Substitutions in a minibinder against a Lactobacillus TipAS domain

The target is the TipAS antibiotic-recognition domain-containing protein from Lactobacillus.

Target sequence: MKNNEKQYGTEIREKYGDAKIDCSNQKFNSLSENEFSHFKELSAEILTELKNLANTTDIKQPAAKHLFDLHKEYLLTLWPKDQYSAEAHKNLAKMYICDKRFSKYYEEGTGNPEAAKTLKAIIDYYA

Starting binder sequence: MKKLKKELEKIFRKFLKFAKEEQNKKLIYDSYEKLLEIYKKNGNSEEAKKIFSFYKHNMLDVIAFLEINQ

Predicted starting complex, target first:
């Protein structure tokens, strides 16, 4: 009953969001509805472009550069401000082939078991 | 399905705030675990699986950044 707890981020959920909890969520800096919609479109386009490029050996083609640019924009949206670097991007790409939680996303999203390797090769070349 | 989408978006927006503004690892990981709990309860359809996979991947990309580049 007492939601006054409140005041400090005690339980993560406080489960319900009664009106106070909703106001707290609105105070947090977050993507606008337009920015979030764009972020979802970026994510879908990355999978589409990667599907078209899966198994390519020609990572210099314009479509590969485009995929790199999409993925960079996606990370610039997700990662803390001003903390993007080419080295961080390459380190993440290494995890895409070393950790099944990452590689499965790309494999299932494109229908191609080589998708994560192709993406890593592209990131390594252009970052 | 609309309720699930709204709940997941709310969790993800809080996750991003914890990661981008506060960089509070405990709250970041708690948000990821909450997503997994909801998935265990609600991940029975292909549509639900795709939505969870999207948010899980996005959260993992942020978590990996924090673990690799701290």
């Amino acid at each position: 009953m007492k939601n006054n707890e409140k005041q400090y981020g005690t339980e993560i959920r406080e489960k319900y969001g009664d009106a106070k909890i909703d106001c707290s969520n609105q105070k947090f800096n977050s993507l606008s509805e337009n920015e979030f919609s764009h972020f979802k479109e970026l994510s879908a386009e990355i999978l589409t472009e990667l599907k078209n490029l899966a198994n390519t050996t020609d990572i210099k083609q314009p479509a590969a550069k485009h995929l790199f640019d999409l993925h960079k924009e996606y990370l610039l949206t997700l990662w803390p401000k001003d903390q993007y670097s080419a080295e961080a991007h390459k380190n993440l790409a290494k995890m895409y082939i070393c950790d099944k939680r990452f590689s499965k996303y790309y494999e299932e999203g494109t229908g191609n078991p080589e998708a994560a390797k192709t993406l890593k090769a592209i990131i390594d070349y252009y970052a | 399905m609309k309720k699930l989408k709204k709940e997941l978006e709310k969790i993800f927006r809080k996750f991003l705030k914890f990661a981008k503004e506060e960089q509070n690892k405990k709250l970041i990981y708690d948000s990821y675990e909450k997503l997994l709990e909801i998935y265990k309860k609600n991940g029975n359809s292909e549509e639900a699986k795709k939505i969870f996979s999207f948010y899980k991947h996005n959260m993992l990309d942020v978590i990996a950044f924090l673990e690799i580049n701290q």

All structures and binding effects described here are computed rather than measured.

(1) Binding by the R13N/K34Q variant is predicted to trail that of the starting design, which remains the baseline. R13, in binder helix 1, forms a salt bridge with target E33, hydrogen-bonds to the L31 backbone and lies against F36. The shorter, uncharged asparagine only meets target S30, and the binder shifts. Position 34, in helix 2, makes no lasting contact in either form, so losing the arginine is the likelier cause.

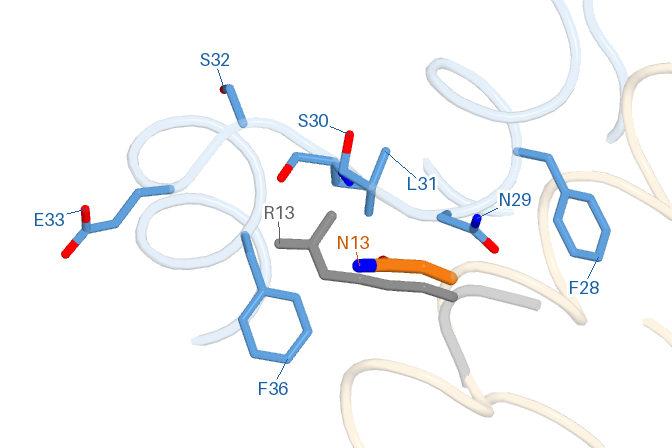
R13N near target S30, L31, E33 and F36, with the old side chain gray, the new one orange and target residues blue. The close-ups each come from a single predicted structure, whose polar contacts are dashed; only those that persist from model to model count as bonds in the text.

(2) As far as binding the target goes, E9K with H57I is predicted to be beneficial. In helix 1, K9 replaces a like-charge pairing with target E33 by a salt bridge, while still touching F36. In helix 3, I57 gives up histidine's hydrogen bond to target Y106 and contact with Y96, and rests against F102 and Y105. Charge complementarity and nonpolar packing could each contribute. Both substitutions enter the baseline.

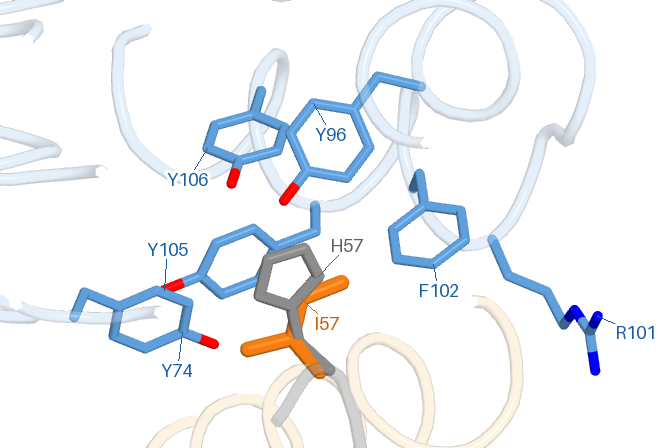
H57I among target Y96, F102, Y105 and Y106.

(3) For the I57M variant, we'd expect binding to be much weaker than the baseline's. Methionine keeps target F102 and Y105 and also reaches Y96 and Y106, but binder D61 loses its packing against Y96. The longer, flexible side chain may crowd this aromatic cluster, although the contacts do not explain so large a drop. I57 stays.

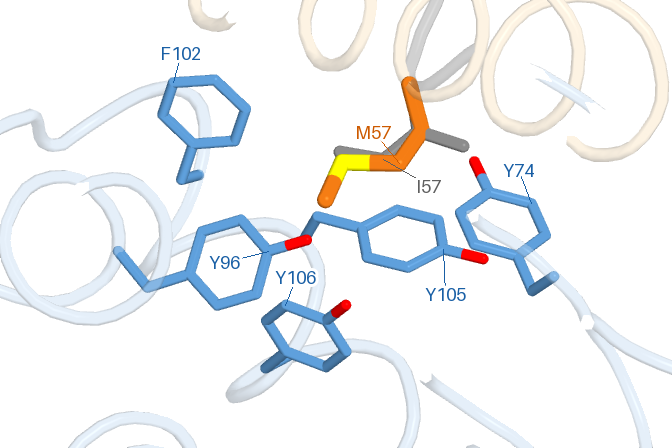
I57M near target Y96, F102, Y105 and Y106, with the old binder overlaid on the new pose.

(4) Binding by the K9R/D61E variant is predicted to fall short of the baseline's. R9 preserves the salt bridge with target E33, though binder R13 loses its own. In helix 3, D61 hydrogen-bonds to target Y74 and Y96, whereas the longer glutamate bonds to Y96 and Y106. The extra methylene may misplace the carboxylate, but the two effects cannot be separated. Neither substitution is kept.

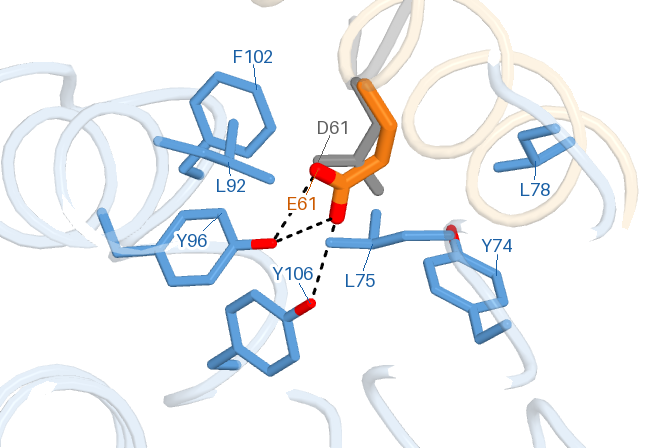
D61E among target Y74, Y96, F102 and Y106.

(5) For target binding, N58G is predicted to be neutral. N58, in helix 3, hydrogen-bonds to target Y74 and sits against F39 and L78, all of which glycine merely grazes. The asparagine's contacts may only just repay the cost of burying a polar group. The baseline retains N58.

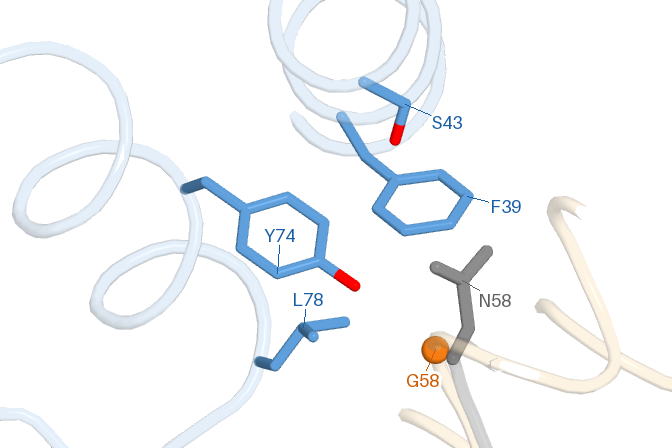
N58G near target F39, Y74 and L78.

(6) For the L60H variant, we'd expect far weaker binding than the baseline's. Both side chains at this helix 3 position touch target R101 and F102, but the binder moves, bringing its L27, Y29 and L36 against target I21, I12 and E5, respectively. A polar ring probably fits less well than leucine against the phenyl group and the arginine's aliphatic stem. L60 stays.

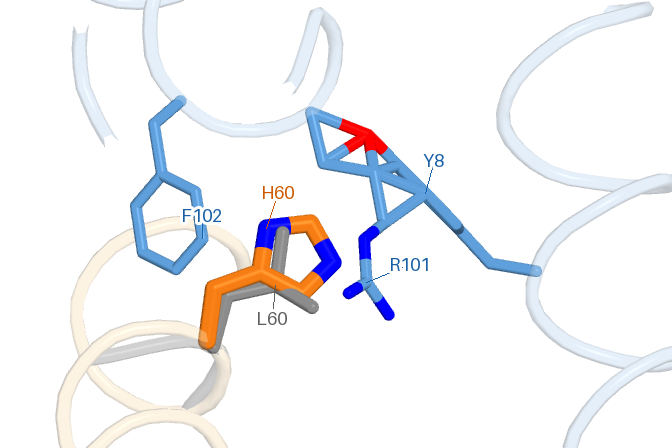
L60H near target Y8, R101 and F102, with the old binder overlaid on the new pose.

(7) Binding by the A64K variant is predicted to surpass that of the baseline. Like alanine, lysine at this helix 3 position contacts target M95 and F102, though it brings a positive charge close to R101. Elsewhere, binder Y32 in helix 2 gains a hydrogen bond to target R101, and binder K20 meets target W79. These gains and lysine's longer aliphatic stem may outweigh the repulsion. K64 is carried forward.

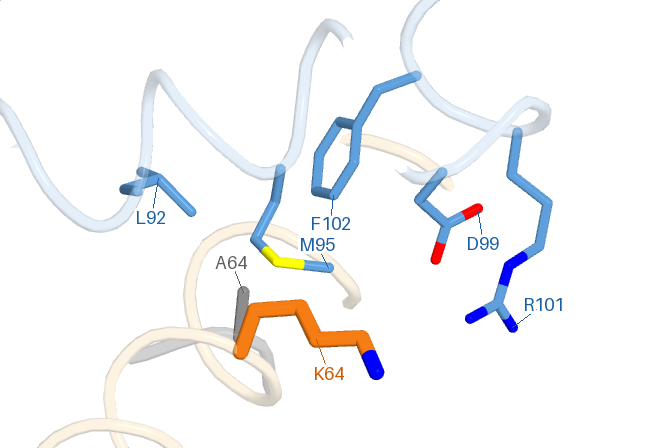
A64K near target M95, D99, R101 and F102.

(8) As far as binding goes, Q23R with L60Y is predicted to be strongly detrimental. Loop position 23 only brushes target P80 and Q83 in either form. Y60 keeps target F102 but loses R101, as does binder K56, and the binder shifts. Together with L60H, this suggests that rings fit poorly at position 60, although Q23R may contribute. The baseline is unchanged.

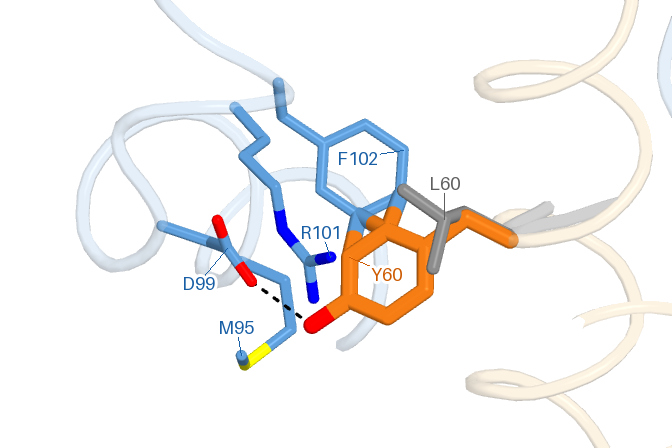
L60Y near target M95, R101 and F102, with the old binder overlaid on the new pose.

(9) For the F54W/F65G variant, we'd expect binding to be stronger than the baseline's. Both positions lie in helix 3. W54 keeps phenylalanine's contacts with target F39, K40 and S43, extends to F36 and adds a hydrogen bond to S43. G65 gives up most of the packing around target W79, P80 and Q83, while binder I68 and N69 gain contacts with target L92 and Q83, respectively. The indole may fill its site better, or removing F65 may let the helix end settle. Both substitutions are kept.

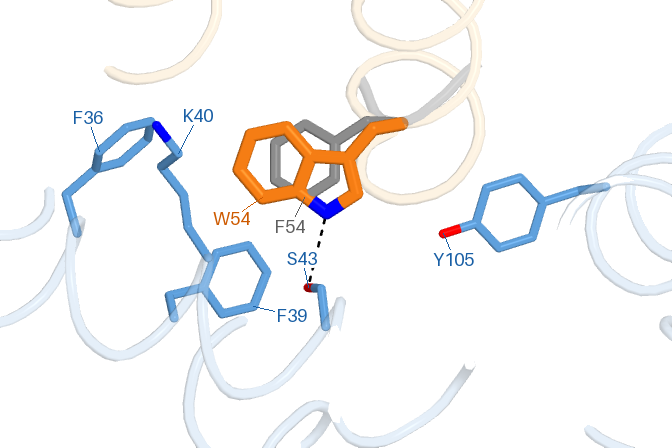
F54W among target F36, F39, K40 and S43.

(10) Binding by the R13Y/V62F variant is predicted to trail the baseline's. Y13 retains the hydrogen bond to the target L31 backbone and lies against L31 and F36. In helix 3, F62 extends valine's contact with target L78 to W79 and P80, but binder K20 and N58 both lose their packing on L78. The added bulk may displace these neighbors, or the loss of arginine's charge may matter. Neither substitution is adopted.

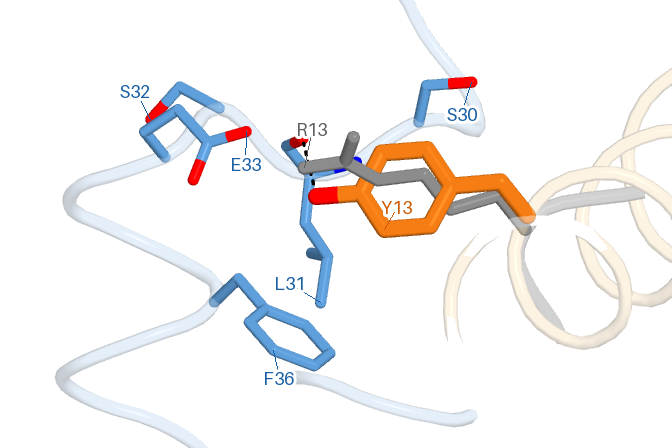
R13Y near target L31, E33 and F36.

(11) For target binding, R13I with I57K is predicted to be highly detrimental. No reliable bound arrangement emerges, so new contacts cannot be assigned. Isoleucine's side chain cannot reproduce R13's hydrogen bond to the target L31 backbone, and lysine puts a charge where I57 meets target F102 and Y105. Either could be responsible, and both are discarded.

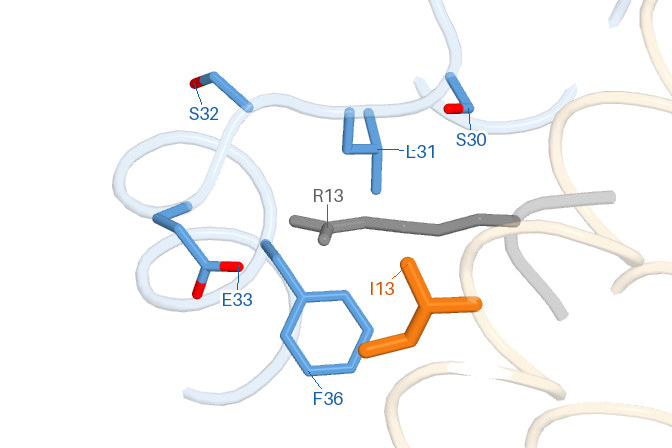
R13I near target L31, E33 and F36, with the variant overlaid on the earlier design's pose.

(12) For the K9E/D61N variant, we'd expect binding on par with the baseline's. E9 trades the salt bridge with target E33 for a like-charge pairing. N61 preserves aspartate's hydrogen bonds to target Y74 and Y96 and the backbone hydrogen bond with W79. Unless the effects cancel, this suggests that length matters more than charge at position 61, and that H57I supplied much of the gain in variant 2. K9 and D61 stay.

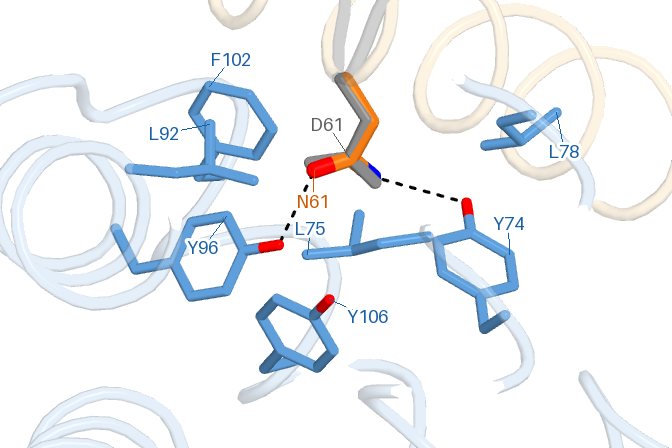
D61N among target Y74, Y96 and F102.

(13) Binding by the L16K/W54E variant is predicted to fall far below the baseline's. In helix 1, K16 loses leucine's contact with target L31. E54 abandons the tryptophan's site at target F36, F39 and S43, only skimming K40 and Y105. The binder shifts, and its R13 and K20 lose their hydrogen bonds to the target backbone at L31 and T77. Charges probably suit these largely nonpolar sites poorly, though their separate costs are unknown. Neither is kept.

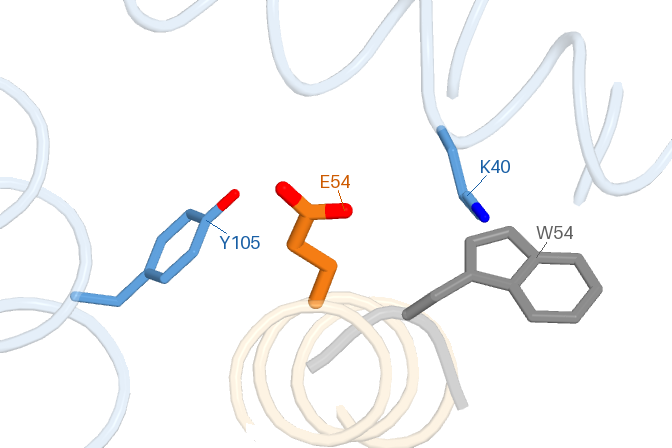
W54E near target K40 and Y105, with the old binder overlaid on the new pose.

(14) As far as binding goes, F12Y with L16F is predicted to be detrimental. In helix 1, F12 contacts target F36, F39 and L78, of which tyrosine keeps only F36. F16 moves from target L31 to L78, and binder N58 loses its hydrogen bond to target Y74. The added hydroxyl, the larger residue at 16, or both may disturb a closely fitted hydrophobic patch. The baseline stands.

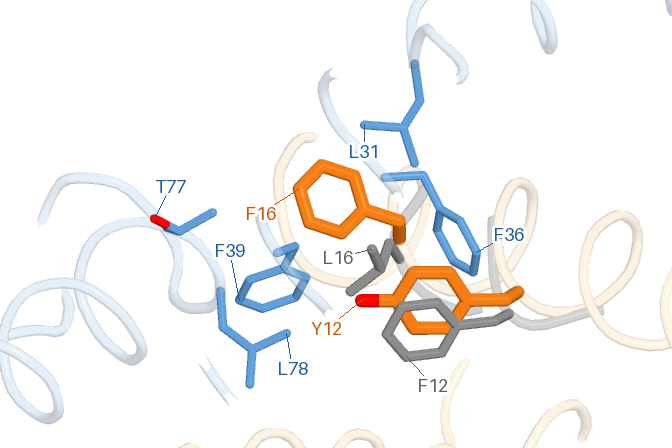
F12Y and L16F near target L31, F36, F39 and L78.

(15) For the A19S variant, we'd expect binding similar to the baseline's. Alanine and serine at this helix 1 position both make only marginal contact with target P80, so the hydroxyl probably has little to gain or disrupt. A19 stays.

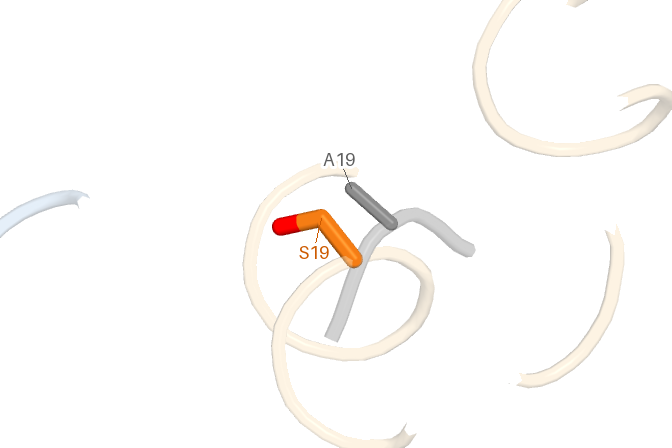
A19S, with no target residue close enough to be drawn.

(16) Binding by the K56M variant is predicted to resemble that of the baseline. K56, in helix 3, rests against target R101, whereas methionine has no lasting target contact. Contact between the positively charged side chains is presumably worth little. K56 stays.

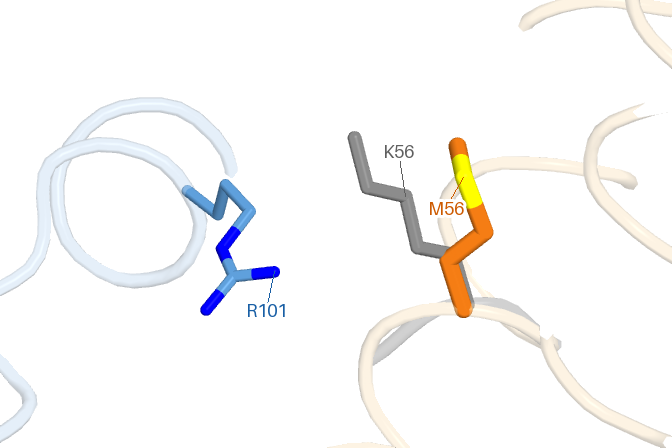
K56M near target R101.

The best design overall is variant 9, which carries E9K, F54W, H57I, A64K and F65G. Its modelled interface is confident, and it is predicted to bind much better than the starting design.

Final binder sequence: MKKLKKELKKIFRKFLKFAKEEQNKKLIYDSYEKLLEIYKKNGNSEEAKKIFSWYKINMLDVIKGLEINQ

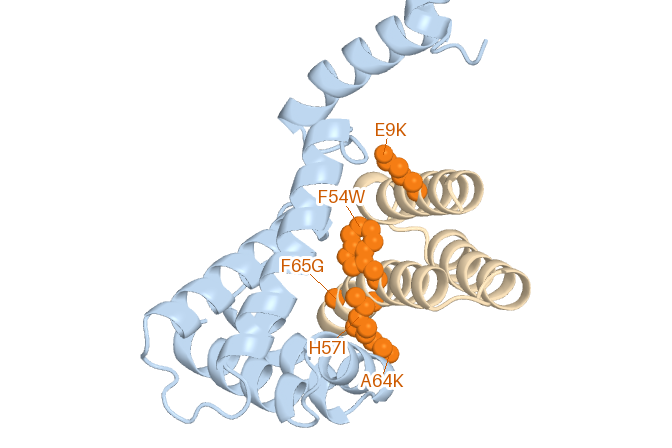
The final complex, with the target pale blue, the binder pale orange and side chains that differ from the start as orange spheres.

The predictions favor a binder that covers the target's hydrophobic surfaces with closely fitted side chains from helices 1 and 3. Against target L31, F36, F39 and L78, they favor phenylalanine at binder position 12, leucine at 16, tryptophan at 54 and valine at 62. Around target R101, F102 and Y105, they favor isoleucine at 57, leucine at 60 and lysine at 64. The preferred polar contacts come from a short hydrogen-bonding residue at 61, aspartate or asparagine, facing target Y74 and Y96, and from arginine at 13, reaching the target L31 backbone. Lysine at 9 complements target E33 but may be dispensable, and binder positions 19, 56 and 58 tolerate the replacements tried.

The predictions disfavor methionine at binder position 57 and histidine at 60. Less certainly, because they come from paired substitutions, they argue against charges at 16, 54 and 57, aromatic rings at 16, 60 and 62, tyrosine at 12, glutamate at 61 and replacing R13. At this target, fit appears to matter more than touching additional residues.